Mutating a nanobody against an Actinomycetes DUF3168 domain-containing protein

Target, a DUF3168 domain-containing protein from Actinomycetes (possibly one domain of it): MTDARESADHVSVHLTDCGHQDAGAVFGVLEAVFPEAGPPRSETSPGAPGAGPMIWCMTVDTRTRLGEGAAQPGRASLSGTVTADLFGAADPVRQVKEELERAFAAELRGHVSGEHEMELRLRLATRTGS

Starting binder, a nanobody (VHH): EVQLVESGGGLVQAGESLRLSCAASGSTSIIYSPGWYRQPPGKQREGVAAITDDGKPFYAESVKGRFAISKANAKNTVYLQMNSLRPEDTAVYYCKVWTLEGTYWGQGTQVTVSS

In silico complex, binder last:
Amino acid sequence: MTDARESADHVSVHLTDCGHQDAGAVFGVLEAVFPEAGPPRSETSPGAPGAGPMIWCMTVDTRTRLGEGAAQPGRASLSGTVTADLFGAADPVRQVKEELERAFAAELRGHVSGEHEMELRLRLATRTGS
Amino acid sequence: EVQLVESGGGLVQAGESLRLSCAASGSTSIIYSPGWYRQPPGKQREGVAAITDDGKPFYAESVKGRFAISKANAKNTVYLQMNSLRPEDTAVYYCKVWTLEGTYWGQGTQVTVSS
């Protein structure tokens, strides 16, 4: 990263193993919570013959966020599951993980910590009550 | 390409209400999580409210309890009901909508709240 505007409060979010509608539902939660999130984008996985699987990407800026208006948490709906990979500093990554856990059933599938960065892999599905 | 038409701004006295509307047109893309932002005089644009696809609202702390966001999916329209307005709510208000191909902003509508 050579951009002087890179911030320690940014989290890169990559969604895989999901279709257009489920990617939109997950990013919709993040856009609603983090008003300074960058625009979503998509790409195909490199190296596969023909078109590879879609990867949906967004950079979340955790410096500001909006609070939920209802006392009880709502539940976003997914038609299947979504694999979400979060990359960034530990505190921002934890913030994004927590908001995804509030909106979806989230299972931690992998965790890698470096000296200055954290990578989490979550599997997201529709929440089913408590 | 999505086009946004905002309406409902104006000059009001403190304590009064306004309702902003933002109608999206011109594209068949699915619209996700529309929201409202504002830019007060001499300040950076800030998020005010957003609503998820399933209708769950989110608010900046400074407006919670006074503003209500809603949407009418059949009309591709998002609304912001602004009650108990205060002079510090004075700003240009923008709607933002997004698709997986990009984000789109309205032209802005001025809200001025005098004491």
């Amino acid at each position: 990263m050579t951009d002087a505007r890179e911030s320690a409060d940014h989290v890169s979010v990559h969604l895989t193993d999901c279709g257009h509608q489920d990617a939109g539902a997950v990013f919709g939660v993040l856009e609603a919570v983090f008003p300074e999130a960058g625009p979503p984008r998509s790409e195909t996985s490199p190296g596969a013959p023909g078109a590879g699987p879609m990867i949906w990407c967004m950079t979340v800026d955790t410096r500001t966020r909006l609070g939920e208006g209802a006392a009880q948490p709502g539940r976003a709906s997914l038609s299947g599951t979504v694999t979400a990979d979060l990359f960034g500093a530990a505190d921002p990554v934890r913030q994004v993980k927590e908001e995804l856990e509030r909106a979806f059933a989230a299972e931690l599938r992998g965790h890698v910590s470096g000296e200055h960065e954290m990578e989490l892999r979550l599997r997201l599905a529709t929440r089913t009550g408590s | 390409e999505v086009q946004l038409v905002e309406s409902g701004g104006g000059l009001v006295q403190a304590g009064e209400s306004l309702r902003l509307s933002c109608a999206a047109s011109g594209s068949t893309s699915i619209i996700y999580s529309p929201g409202w932002y504002r830019q007060p005089p001499g300040k950076q644009r800030e998020g005010v409210a957003a609503i998820t696809d399933d209708g769950k609202p989110f608010y900046a702390e400074s407006v919670k309890g006074r503003f209500a966001i809603s949407k009418a999916n059949a009309k591709n329209t998002v609304y912001l009901q602004m009650n108990s307005l205060r002079p510090e709510d004075t700003a240009v208000y923008y709607c933002k909508v997004w698709t997986l191909e990009g984000t789109y902003w309205g032209q802005g509508t001025q809200v001025t709240v005098s004491s």

The site centers on a helical stretch of the target from H20 to V33, where the small residues G24, G28 and A32 leave room for binder side chains to lie close. The binder's CDR1 and CDR3 meet this stretch, with CDR3 also reaching target P40 and W56, while CDR2 covers the helix end and the target loop from L66 to S77. Numbering is sequential along each chain and follows no antibody scheme. Every structure and effect reported here is computed, not measured.

The predicted verdict on L100I with T103P, both in the binder's CDR3, is much weaker binding. Binder L100 rests against target H20, G24, P40 and W56; isoleucine keeps H20 and W56 and adds A23, but leaves G24 and P40. Binder position 103 only grazes the target before and after. New contacts elsewhere, including a hydrogen bond from binder Y37 to target E31, do not compensate. Either the altered branching or a proline constraining the loop could be responsible.

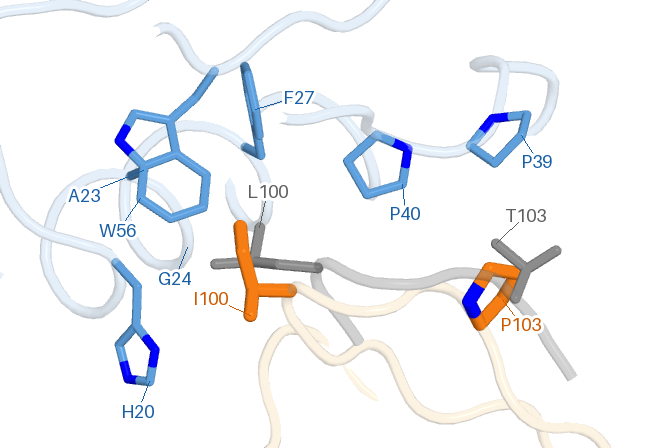
L100I and T103P near target H20, G24, P40 and W56, with old side chains gray, new ones orange and target residues blue. In every panel, a dashed line is a polar contact in that particular model; only those that persist from model to model count as bonds in the text.

In the event of F58M in CDR2, predicted affinity falls sharply. The binder's phenylalanine lies between target A32 and V33 on the helix and L66, G67 and E68 on the loop. With methionine, the binder cannot be placed reliably, which suggests that a flexible hydrophobic chain is no substitute for the flat ring.

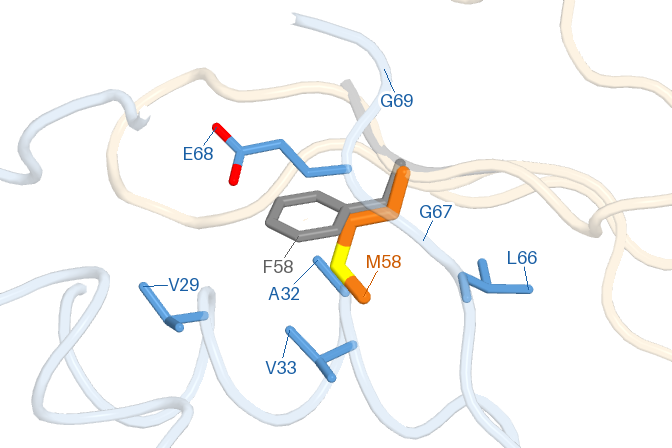
F58M laid onto the earlier design's pose, near target A32, V33 and L66 to G69.

Upon K56I and F58N in CDR2, the complex is predicted to form far less readily. Binder I56 gives up lysine's salt bridge to target E68 and lies against E68, G74 and R75. Binder N58 hydrogen-bonds to the target E68 backbone but no longer reaches V33. Loss of the ring is a plausible cause, though this pair does not separate the mutations.

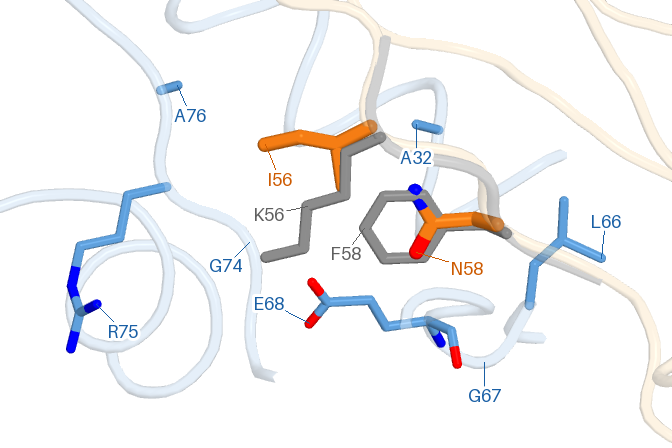
F58N and K56I with target A32, L66, E68, G74 and R75.

If F58I and L100I are made together, binding is expected to be much poorer. Both put a beta-branched side chain where the binder packs extensively, at opposite ends of the target's helical stretch. No dependable model of the complex results, so there are no new contacts to interpret.

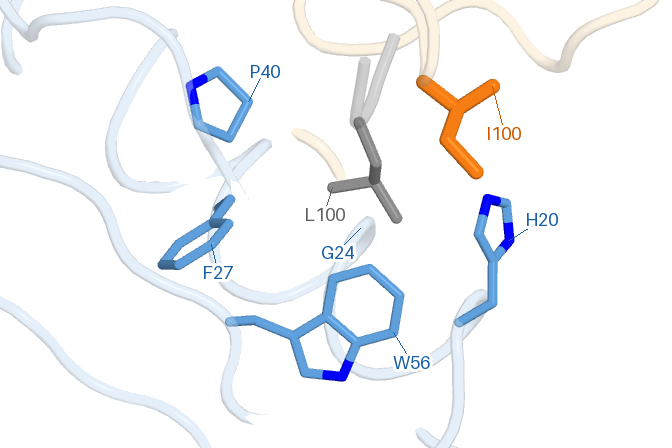
L100I laid onto the earlier design's pose, near target H20, G24, P40 and W56.

The F58Q variant loses much of its predicted affinity. A polar amide replaces the binder ring that covers target A32, V33 and L66, and the binding arrangement becomes uncertain. Glutamine probably offers too little nonpolar surface for this patch.

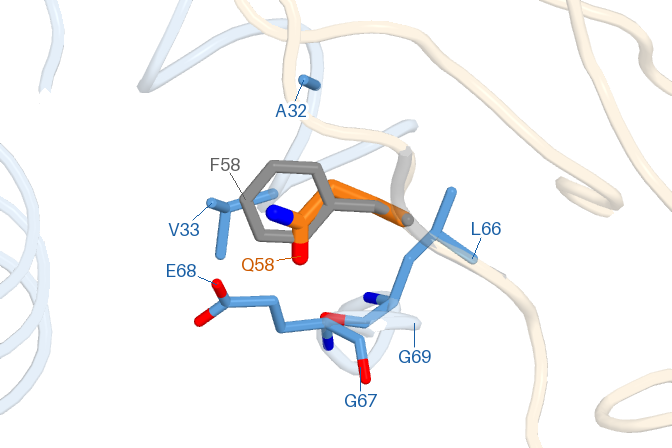
F58Q laid onto the earlier design's pose, near target A32, V33 and L66.

Next to the current lead, still the starting design, the Y32F and P57T variant is predicted to bind better. In CDR1, binder F32 sheds the tyrosine hydroxyl, stays on target G24 and also touches H20. In CDR2, binder T57 keeps the main-chain hydrogen bond to target G69. Nearby, binder D54 gains packing against target A76, while binder K56 loses its packing against target E68. A less polar ring or a more relaxed CDR2 backbone might explain the gain. Both mutations are carried forward.

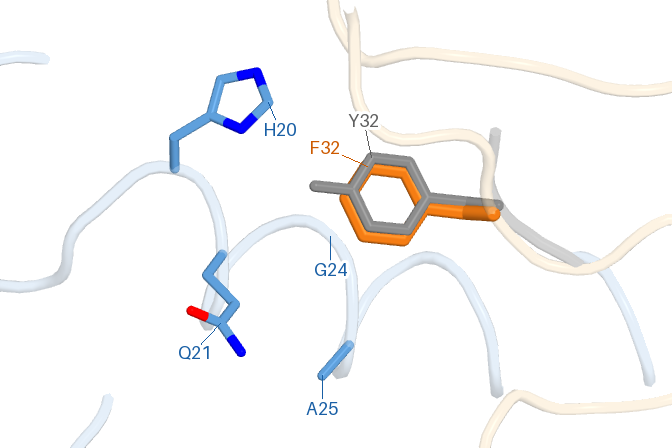
Y32F beside target H20, Q21, G24 and A25.

For S33T with L100T, the computed verdict is a large drop in binding. In CDR1, binder T33 preserves serine's hydrogen bond to the target G28 backbone and adds contact with A32. Binder T100, however, touches only target H20, whereas leucine in the current lead also reaches G24, F27, P40 and W56. That lost hydrophobic packing is the likelier cause.

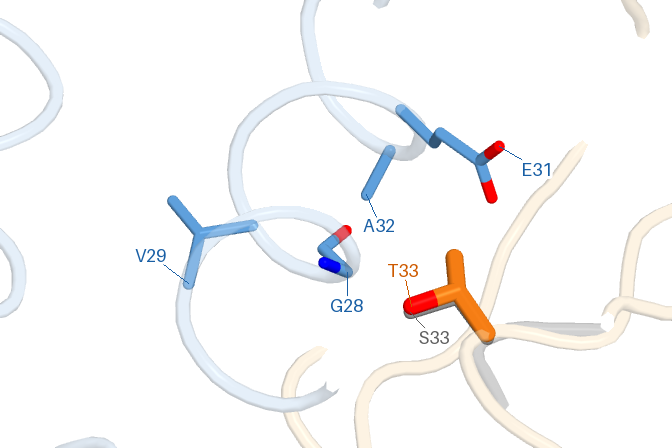
S33T beside target G28, V29, E31 and A32.

With S33Y and K56H, affinity is expected to decrease. Binder Y33 loses the hydrogen bond to target G28 and finds no lasting contact, perhaps because it is too bulky to sit so near the helix. Binder H56 trades target G74 for Q72 and P73, hydrogen-bonding to the P73 backbone, but the pair is still a net loss.

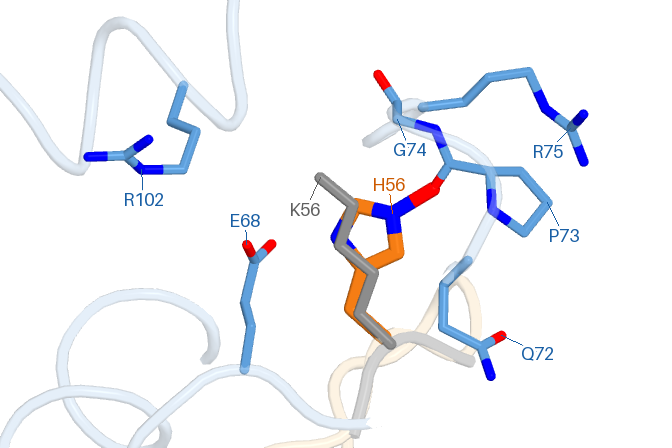
K56H with target E68 and Q72 to R75.

Upon I30L in CDR1 and Y59H in CDR2, the modelled complex forms about as readily. Binder L30 touches target H20 just as isoleucine does. Binder H59 loses contact with target G69 but keeps the hydrogen bond to G67, which uses only backbone atoms and may explain the tolerance. Neither mutation is kept.

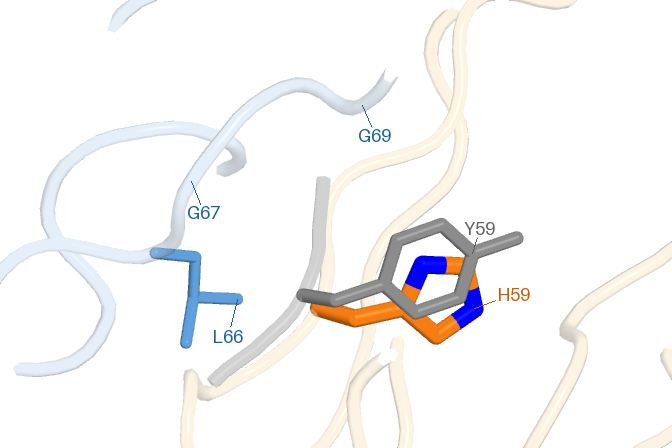
Y59H beside target L66, G67 and G69.

If T57D and W98K are made, predicted binding is far poorer. In the current lead, binder W98 in CDR3 spreads over target F27, G28, E31 and P40, and binder T57 pairs with the target G69 backbone. The variant has no trustworthy docked structure. Exchanging a broad ring for a charged chain may be costly, but the aspartate could contribute too.

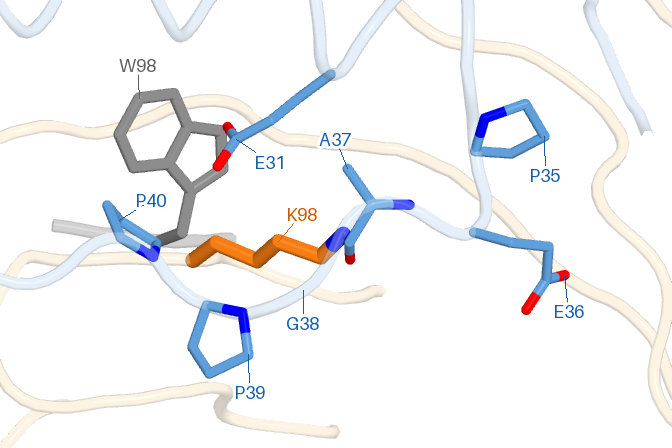
W98K with target E31 and P35 to P40.

The K56I variant gains predicted affinity. Lysine in the current lead contacts only target G74, whereas isoleucine nestles against E68, G74, R75 and A76. Binder D54 moves its hydrogen bond from the backbone of target A76 to that of S77, and binder T52 picks up target V29. A compact nonpolar side chain seems to fit this loop well, which points to F58N as the problem in the earlier pairing, although the background differs. K56I joins the current lead.

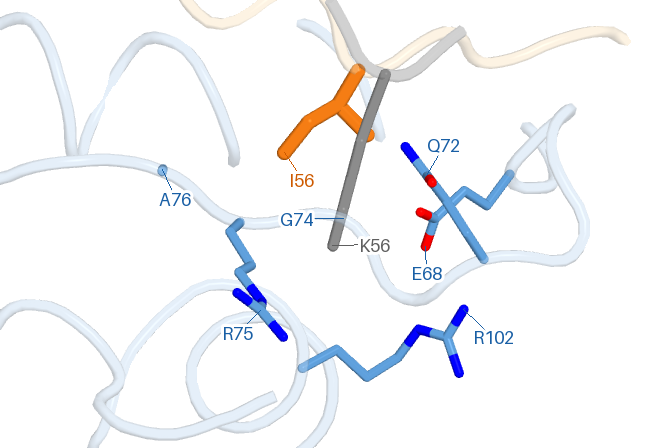
K56I with target E68, G74, R75 and A76.

Next to the current lead, the I56L and W98L variant is modelled to bind about equally well. Binder L56 keeps target G74 and R75, exchanging E68 and A76 for Q72. Binder L98 holds target F27, E31 and P40 but loses G28 and M58. Both positions stay hydrophobic, and added contacts such as binder L100 on target A23 may offset the losses. The lead is unchanged.

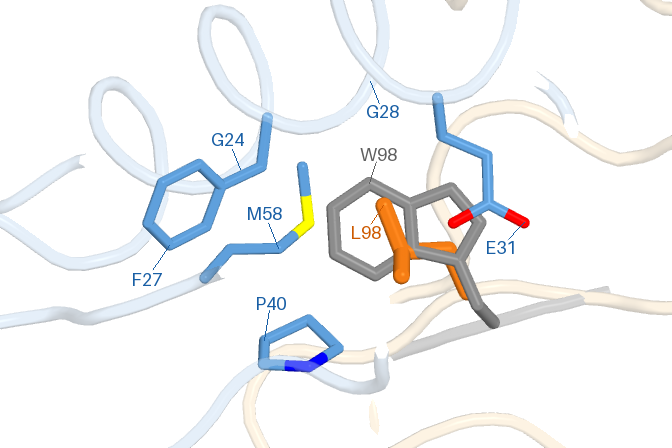
W98L with target F27, G28, E31, P40 and M58.

The predicted verdict on S33Y with F58N is greatly worsened binding. The binder loses both the serine that bonds to target G28 and the ring that covers target A32, V33 and L66. Its position on the target is left unresolved, so the damage cannot be apportioned.

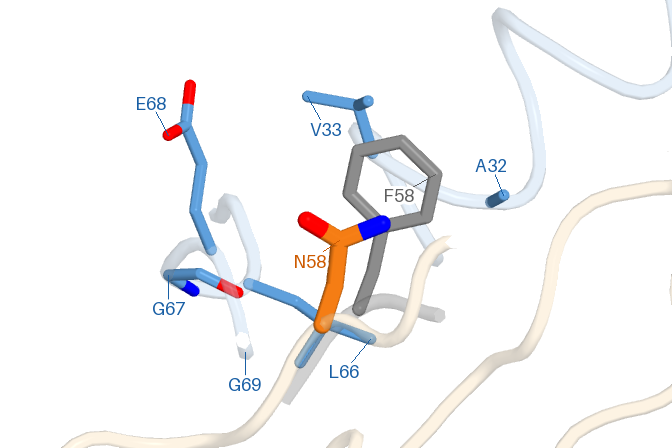
F58N near target A32, V33 and L66 to G69.

In the event of S33Y and D54L, computed affinity decreases steeply. These remove the binder side chains that hydrogen-bond to the target backbone at G28 and, from CDR2, at S77. Losing those anchors may matter, but the modelled complex is too uncertain to confirm it.

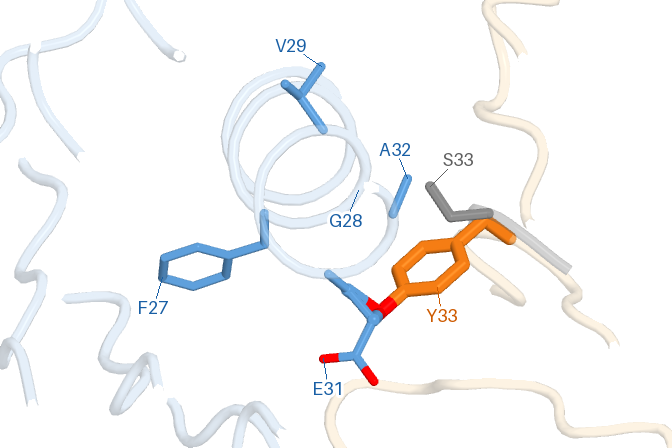
S33Y near target F27, G28, E31 and A32.

Upon F58N and W98L, the complex is expected to form less readily. Binder N58 hydrogen-bonds to the backbone of target L66 and G67 but leaves V33 and E68, while binder L98 retains only target E31 and P40. Since W98L is tolerated alongside I56L, suspicion falls mainly on F58N.

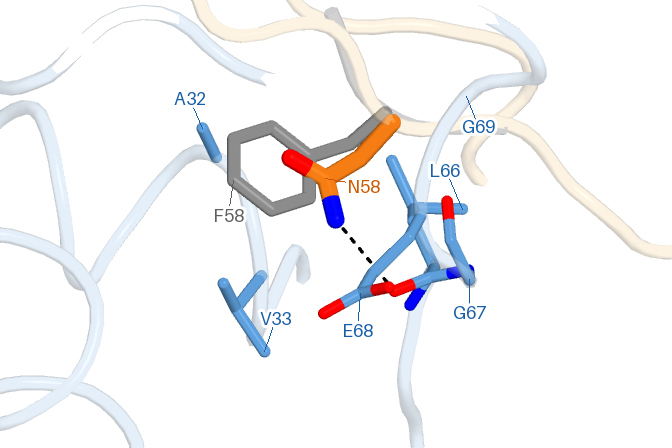
F58N with target A32, V33, L66, G67 and E68.

If F32Q and F58W are made, binding is predicted to be much poorer. Binder Q32 still touches target G24, and binder W58 meets the same target residues as phenylalanine, so the contacts do not explain the drop. Tryptophan may fit awkwardly, or glutamine may cover the helix less well than a ring.

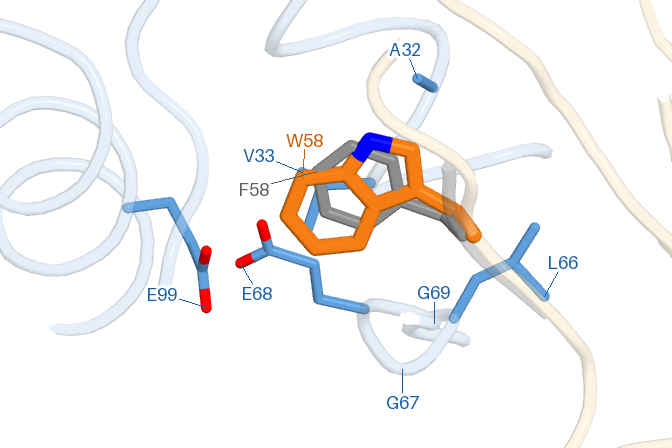
F58W with target A32, V33 and L66 to G69.

The S33A and F58N variant loses predicted affinity. Binder A33 touches target G28 and E31 but lacks the hydroxyl for serine's hydrogen bond. Binder N58 bonds to the target L66 backbone and again leaves V33 and E68. Either loss could contribute.

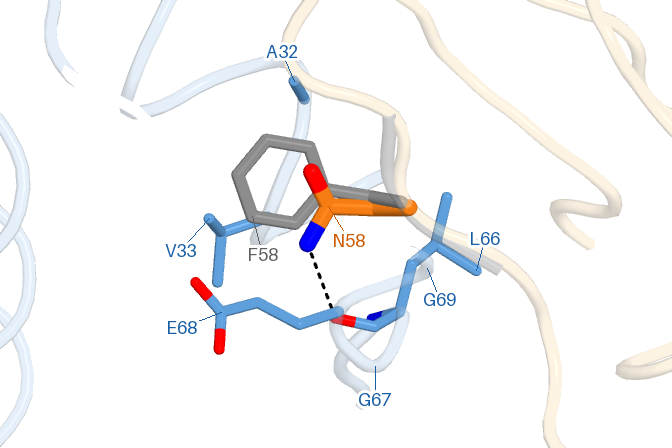
F58N beside target A32, V33, L66 and E68.

The best design overall carries Y32F, P57T and K56I, and is predicted to bind better than the start, with a confidently modelled interface.

Final binder: EVQLVESGGGLVQAGESLRLSCAASGSTSIIFSPGWYRQPPGKQREGVAAITDDGITFYAESVKGRFAISKANAKNTVYLQMNSLRPEDTAVYYCKVWTLEGTYWGQGTQVTVSS

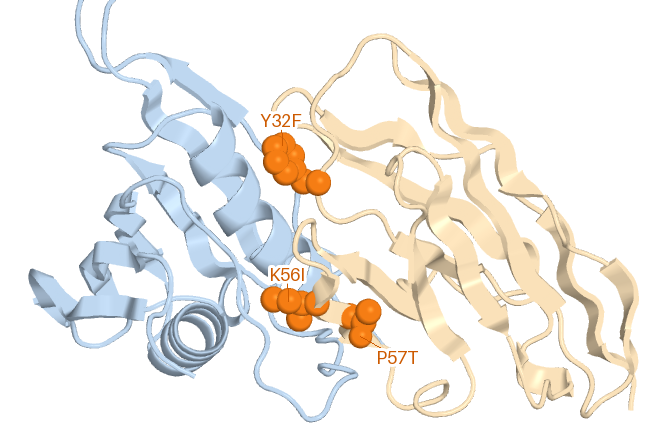
The final complex, with the target pale blue, the binder pale orange and side chains that differ from the start as orange spheres.

The predictions favor a binder that lays hydrophobic side chains along the target helix and hydrogen-bonds to exposed target backbone. The clearest preference is for binder F58, bridging target A32 and V33 to the L66 loop: methionine and glutamine each do much worse alone, and every pair containing isoleucine, asparagine or tryptophan there also loses ground. Binder L100, against target H20, G24, P40 and W56, and the small hydrogen-bonding binder S33, at target G28, also look worth keeping, though they are changed only in pairs.

At binder position 56 the predictions prefer isoleucine to lysine, and binder F32 and T57 are favored together. Binder position 98 appears to want a hydrophobic side chain, with leucine tolerated in one pairing, while binder positions 30 and 59 accept the similar residues tried. The salt bridge from binder K96 to target E31 and the hydrogen bond from binder Y37 to target P35 are present in the final model but untested. The changes to avoid in the binder are replacing F58, adding bulk or removing the hydroxyl at 33, beta-branching at 100 and, more tentatively, introducing charge at 57 or 98.